# A nanobody against a RelE/StbE family toxin

The starting design was a 115-residue nanobody (VHH) set against a bacterial mRNA interferase toxin of the RelE/StbE family, from a type II toxin-antitoxin system. All structures and binding effects here were inferred by computation, not observed.

Target: MIKVVFTPHFRKSYKKLVKNSEKLKSVIHEKLKLFERNPLDPSLKNHNLKGKLKGYRAIVIGYDLRAIFRCEDEIVIFFDIGTHDEVYGG

Starting design: EVQLVESGGGLVQTGDSLRLSCAASGSTSNIDIMAWFRQAPGKQRELVARVNWLGFTHYADFAKVRFTISRDTAKQTVYLQMSSLRPEDTAVYYCAVLLETKEYWGQGTQVTVSS

This is the structural model for those sequences.
Amino acid sequence: MIKVVFTPHFRKSYKKLVKNSEKLKSVIHEKLKLFERNPLDPSLKNHNLKGKLKGYRAIVIGYDLRAIFRCEDEIVIFFDIGTHDEVYGG
Amino acid sequence: EVQLVESGGGLVQTGDSLRLSCAASGSTSNIDIMAWFRQAPGKQRELVARVNWLGFTHYADFAKVRFTISRDTAKQTVYLQMSSLRPEDTAVYYCAVLLETKEYWGQGTQVTVSS
């Protein structure tokens, strides 16, 4: 059975994003629930990342936001959520 | 390290209700999923319901109508409200949590539903 879990960093990034927007919170929840039902749903645009994030995957949340994850055995681990620049930034 | 203490099991009659509780203690701040499983004699352990830190729930088909999972994040406690109990619900009910990638399990509590 595939389990979906979230790192402390993801949870911190999530809380920062939603503190000022109930609409964004709803969008994030909608996409994460969709991922749990069907991670390959076309609207998620689930894809491999390249470069320094090779080995990670992303889904598109909406606006300029993505959620970054990896699969290990039967567990999907979300590591971060944010804008393109925030996720790739460094 | 997480320790789980289940309570609320017992012997009941068909049609009765029962509320199971499971309190998590230890290093609990990052518990992601809390869940209930059950195992009837001679059968495989099966998921009853789970709830994650965002409040997302999932129920097995047999549980969707009659059972409700809920979570108190402040107390790190998960509940299973069972209603309209039937003899086929007789099983040992296990609390489980997923902390990051590691599973922790309670010792289980017996629920017996008689005719």
């Amino acid at each position: 059975m595939i389990k979906v879990v979230f790192t402390p960093h993801f949870r911190k990034s999530y809380k920062k994003l939603v503190k000022n927007s109930e609409k964004l919170k709803s969008v994030i929840h909608e996409k994460l629930k969709l991922f749990e039902r069907n991670p390959l749903d076309p609207s998620l645009k689930n894809h491999n990342l390249k470069g320094k994030l090779k080995g990670y995957r992303a889904i598109v949340i909406g606006y300029d936001l993505r959620a970054i994850f990896r699969c290990e055995d039967e567990i999907v681990i979300f590591f971060d959520i944010g804008t393109h620049d925030e996720v790739y930034g460094g | 390290e997480v320790q789980l203490v289940e309570s609320g099991g017992g012997l009941v009659q068909t049609g009765d209700s029962l509320r199971l509780s499971c309190a998590a203690s230890g290093s609990t701040s990052n518990i992601d999923i809390m869940a209930w499983f059950r195992q009837a004699p001679g059968k495989q352990r099966e998921l009853v319901a789970r709830v994650n830190w965002l409040g997302f729930t999932h129920y097995a088909d047999f549980a969707k109508v009659r059972f409700t999972i809920s979570r108190d994040t402040a107390k790190q406690t998960v509940y299973l409200q069972m209603s309209s109990l039937r003899p086929e619900d007789t099983a040992v009910y296990y609390c489980a949590v997923l902390l990051e990638t590691k599973e922790y399990w309670g010792q289980g509590t017996q629920v017996t539903v008689s005719s």

Numbering runs sequentially along each chain, not by an antibody scheme. CDR1 lay against target Val5, Phe6, Pro8 and Arg11. In CDR2, Trp53 and Leu54 covered target Phe6 and Tyr14, while Phe56 rested on target His29, Leu32 and Lys33. CDR3 met the target's strands at Lys3, Val5 and Ile75. Each mutant was made from the best design so far, called the parent.

## CDR1 and CDR2 around target Phe6

Asp32Asn changed a CDR1 residue that lay against target Val5 and hydrogen-bonded to the Phe6 backbone. Predicted association was favored over the starting design, and the mutant became the parent. Asn32 kept both contacts and added a hydrogen bond to target Arg11, while binder Arg50 gained one to the target's Ile2 backbone. The added bonds may explain the gain.

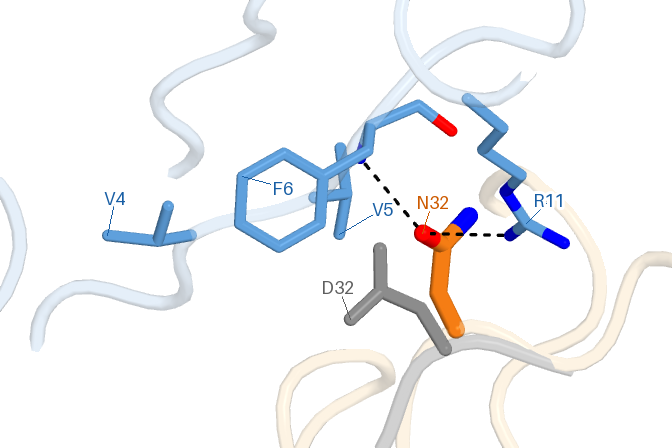
Asp32Asn beside target Val4, Val5, Phe6 and Arg11, with the old side chain gray, the new one orange and target residues blue. These views use one predicted model apiece and draw its polar contacts as dashes; the description keeps to bonds found in a majority of the models.

Asn32Leu replaced that amide, bonded to target Phe6 and Arg11, with a similarly sized hydrocarbon. By the model's reckoning, this was a far weaker binder than the parent. It could not be placed reliably, probably because leucine's side chain cannot form hydrogen bonds.

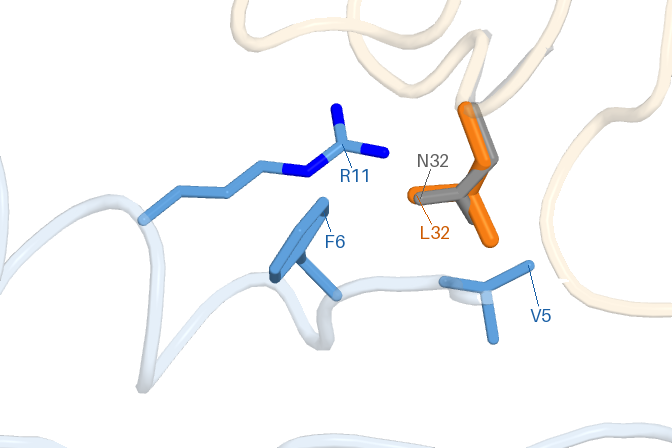
Asn32Leu laid onto the parent's pose, with target Val5, Phe6 and Arg11.

Ile33Val/Leu54Arg altered residues touching target Lys3 and the Phe6–Tyr14 pair, respectively. Together they hurt predicted binding badly, leaving no dependable pose. Burying a charge in a hydrophobic patch is a plausible cause, but neither substitution was tried alone.

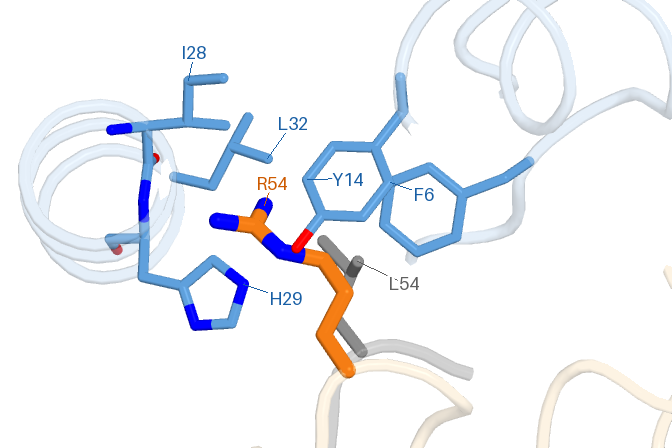
Leu54Arg laid onto the parent's pose, with target Phe6, Tyr14, Ile28, His29 and Leu32.

## The loops near target Val5, Pro8 and Arg11

Leu99Asp changed a CDR3 residue with no consistent target contact. The computed verdict was an equivalent binder, and the parent stayed. Asp99 only grazed target Val5, and gains and losses elsewhere may have cancelled out.

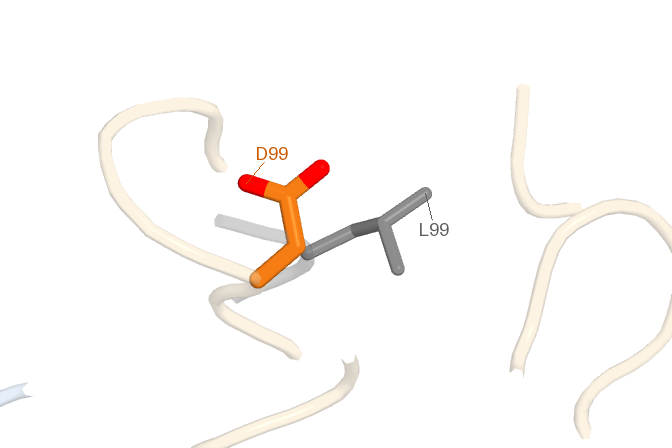
Leu99Asp, with no target residue near enough to draw.

Asn30Tyr/His58Asn replaced an asparagine that brushed target Pro8 and Arg11 and a histidine resting on target Met1. Modelled engagement intensified, and both substitutions were carried forward. Tyr30 packed against target Pro8 and Arg11, whereas Asn58 only skimmed target Met1 and Glu36. The ring's broader surface may have helped, although the gain belongs to the pair.

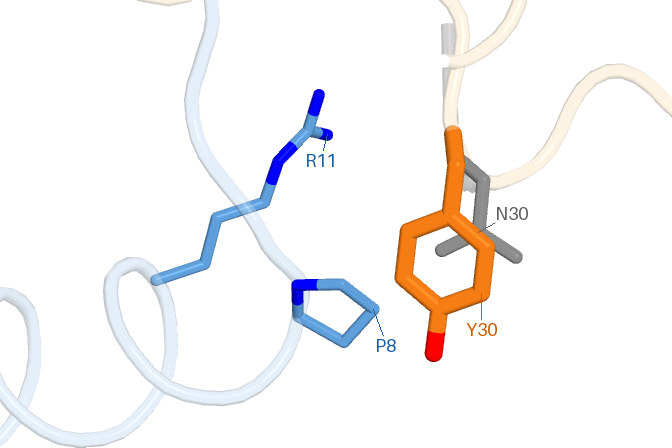
Asn30Tyr with target Pro8 and Arg11.

Tyr30Leu exchanged the ring lying on target Pro8 and Arg11 for a smaller aliphatic group. Predicted association was on par with the parent, which kept Tyr30. Leu30 made only light contact, but binder Ser29 regained a backbone hydrogen bond to target Arg11, perhaps compensating. A ring here seemed dispensable.

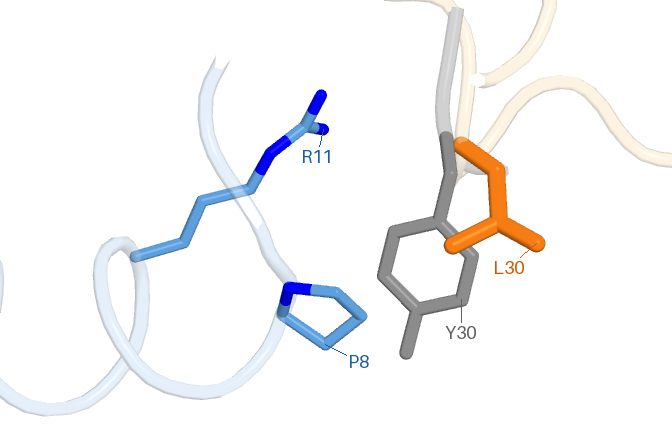
Tyr30Leu with target Pro8 and Arg11.

## CDR3 and the target's strands

Thr101Val swapped a hydroxyl for a methyl in a residue touching target Ile77. The model rated the mutant as good a binder as the parent, and it was not adopted. Val101 lay against target Ile75 instead, apparently trading one hydrophobic contact for another.

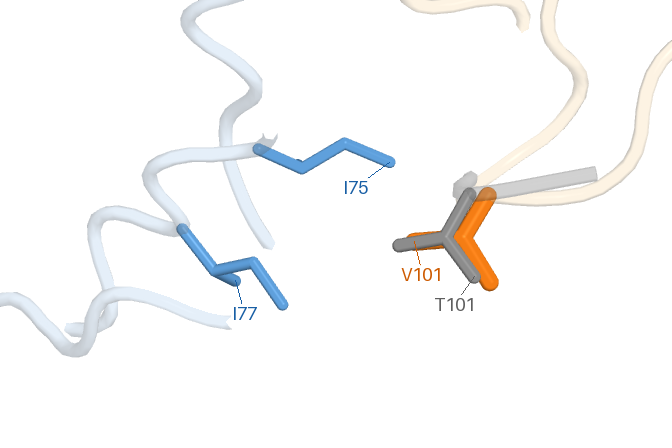
Thr101Val with target Ile75 and Ile77.

Glu100Leu replaced an acidic residue that scarcely reached target Val5. It helped predicted binding greatly, giving a new parent. Leu100 settled against target Val5, Thr7 and Ile77. Binder Leu98 also gained packing on target Val5, and binder Tyr30 a backbone hydrogen bond to target Arg11. The largely nonpolar strand surface probably suited leucine better than a carboxylate, which is costly to strip of water.

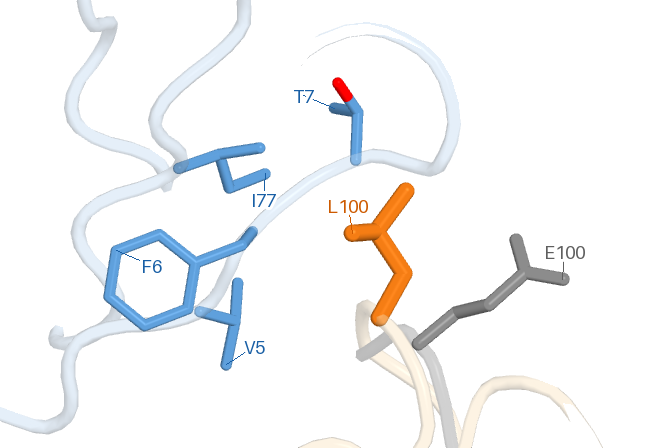
Glu100Leu with target Val5, Phe6, Thr7 and Ile77.

Ser29Ala/Leu98Gly changed a serine at the edge of target Arg11 and a leucine covering target Val5 and Ile75. The computed verdict was a severely impaired binder. Ala29 still brushed the arginine, but Gly98 made no lasting contact, and binder Arg50 lost its bond to target Ile2. Lost packing and a looser CDR3 are likely causes, though the substitutions were not separated.

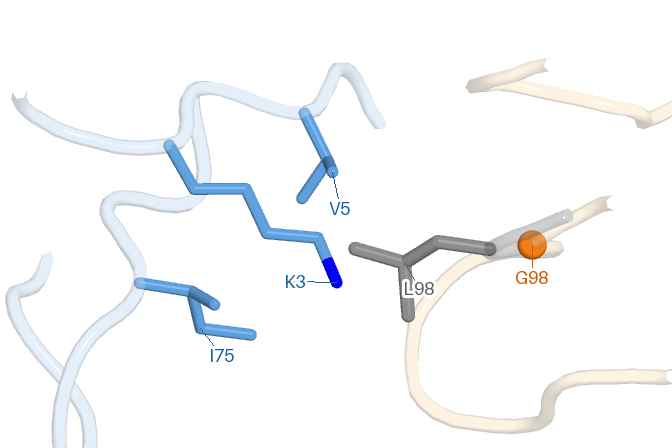
Leu98Gly with target Lys3, Val5 and Ile75.

Ile33Leu/Thr101Trp altered residues that, in this parent, touched target Lys3 and Ile75, respectively. Modelled engagement waned. Leu33 kept its contact, but Trp101 found no steady partner, and binder Leu98 lost target Ile75. The indole may have been too bulky, although an effect of Leu33 cannot be excluded.

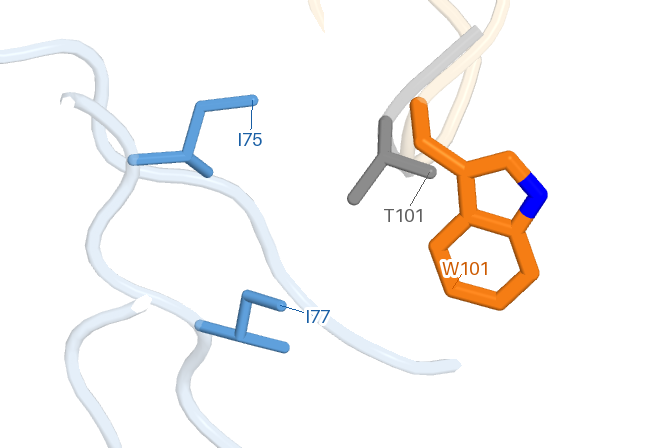
Thr101Trp with target Ile75 and Ile77.

Glu103Phe replaced the glutamate salt-bridged to target Lys3. Predicted association was disfavored relative to the parent. Phe103 lay along the lysine, while other contacts, including the bond from binder Asn32 to target Arg11, disappeared. Nonpolar packing apparently could not make up for the charge pair.

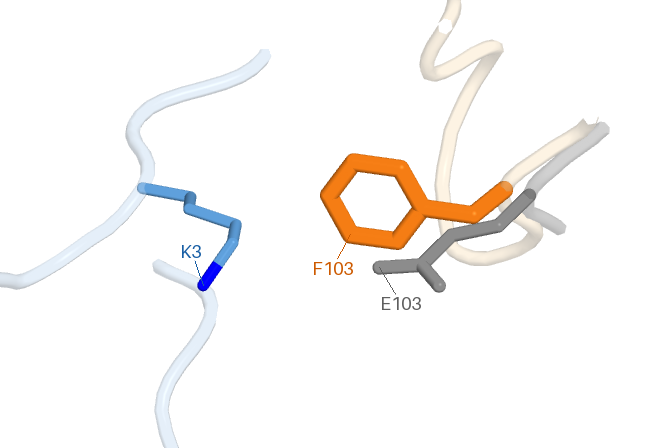
Glu103Phe with target Lys3.

## CDR2, the target's N-terminus and its helices

Arg50Pro/Glu103Ser changed that same glutamate and an arginine that rested on target Met1 and hydrogen-bonded to the Ile2 backbone. By the model's reckoning, the mutant was a far weaker binder. No reliable pose emerged. Both polar links were presumably lost, and proline may also have distorted the binder's strand.

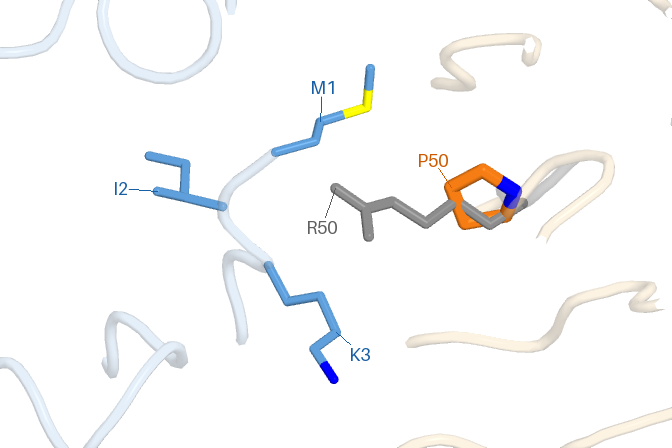
Arg50Pro laid onto the parent's pose, with target Met1, Ile2 and Lys3.

Tyr30Ser/Asn52Lys replaced the tyrosine on target Pro8 and Arg11 and an asparagine lightly touching target Val4, Phe6 and Glu36. The pair hurt predicted binding severely, and the mutant's placement was uncertain. Since leucine had been tolerated at position 30, crowding by Lys52 is plausible, but serine's small size could also have mattered.

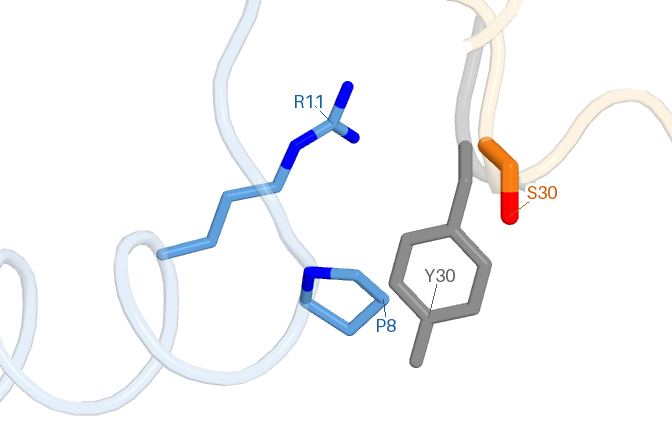
Tyr30Ser with target Pro8 and Arg11.

Asn58Asp put a negative charge on a residue skimming target Met1 and Glu36. The computed verdict was an equivalent binder, so Asn58 stayed. Asp58 packed against target Met1 and binder Asn32 against target Phe6; why these closer contacts brought no gain is unclear.

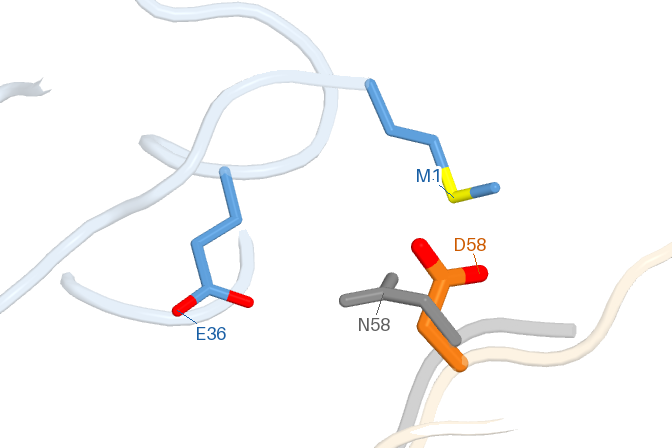
Asn58Asp with target Met1 and Glu36.

Arg50Ile changed only the arginine contacting target Met1 and the Ile2 backbone. Modelled engagement waned sharply, with no trustworthy pose. Isoleucine is shorter and lacks a side-chain hydrogen-bond donor, suggesting that arginine's reach and polarity mattered.

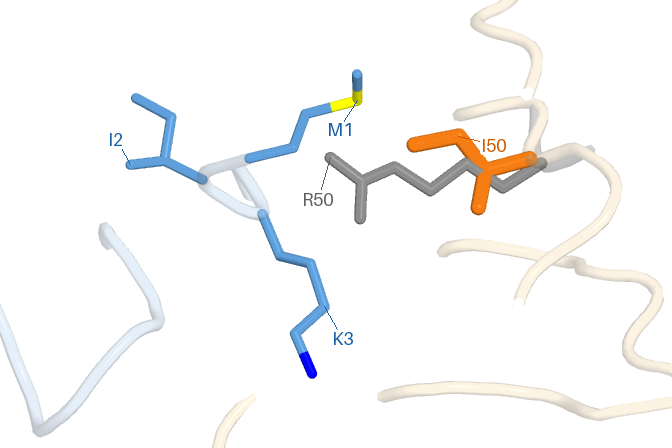
Arg50Ile laid onto the parent's pose, with target Met1, Ile2 and Lys3.

Trp53Ser replaced the indole spanning target Phe6, Arg11, Tyr14 and Lys15. Predicted association was strongly disfavored relative to the parent. The mutant could not be positioned with confidence, probably because serine cannot cover that broad surface of rings and long side chains.

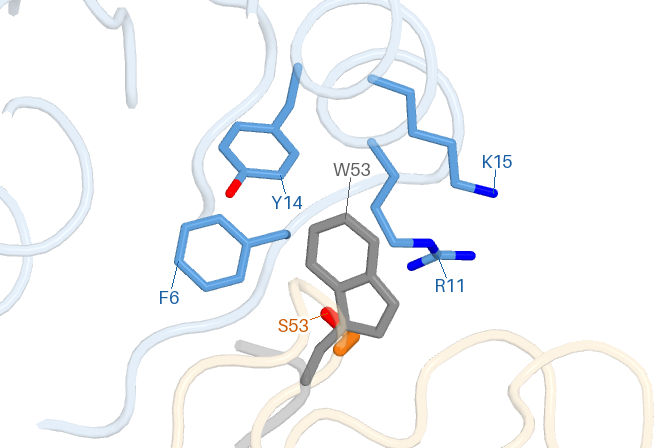
Trp53Ser with target Phe6, Arg11, Tyr14 and Lys15.

## The whole interface

The best design was Asn30Tyr/Asp32Asn/His58Asn/Glu100Leu. It had a confidently modelled interface and was predicted to bind far better than the starting design.

Final design: EVQLVESGGGLVQTGDSLRLSCAASGSTSYINIMAWFRQAPGKQRELVARVNWLGFTNYADFAKVRFTISRDTAKQTVYLQMSSLRPEDTAVYYCAVLLLTKEYWGQGTQVTVSS

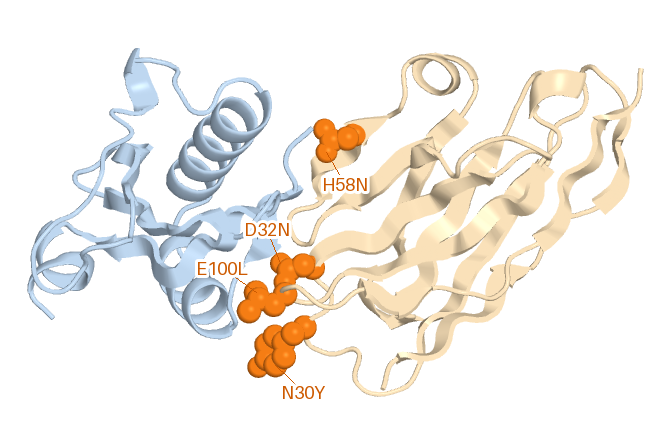
The final complex, with the target pale blue, the binder pale orange and side chains that differ from the start as orange spheres.

The predictions favored hydrophobic cover on two target surfaces: binder Leu98 and Leu100 on the strand patch of Val5, Ile75 and Ile77, and the large aromatic Trp53, alongside Leu54, on the Phe6–Tyr14 patch. Binder Phe56 added helix contacts but was never varied. Around these, they favored specific polar partners: an amide at binder position 32 for target Phe6 and Arg11, arginine at 50 for the target's Ile2 backbone, and glutamate at 103 for target Lys3.

Binder positions 30, 58, 99 and 101 each tolerated an alternative. The predictions argued against making the polar partners hydrophobic or shrinking Trp53. Less certainly, because the evidence came from double mutants, they also disfavored positive charge at 52 or 54, glycine at 98 and a bulky ring at 101.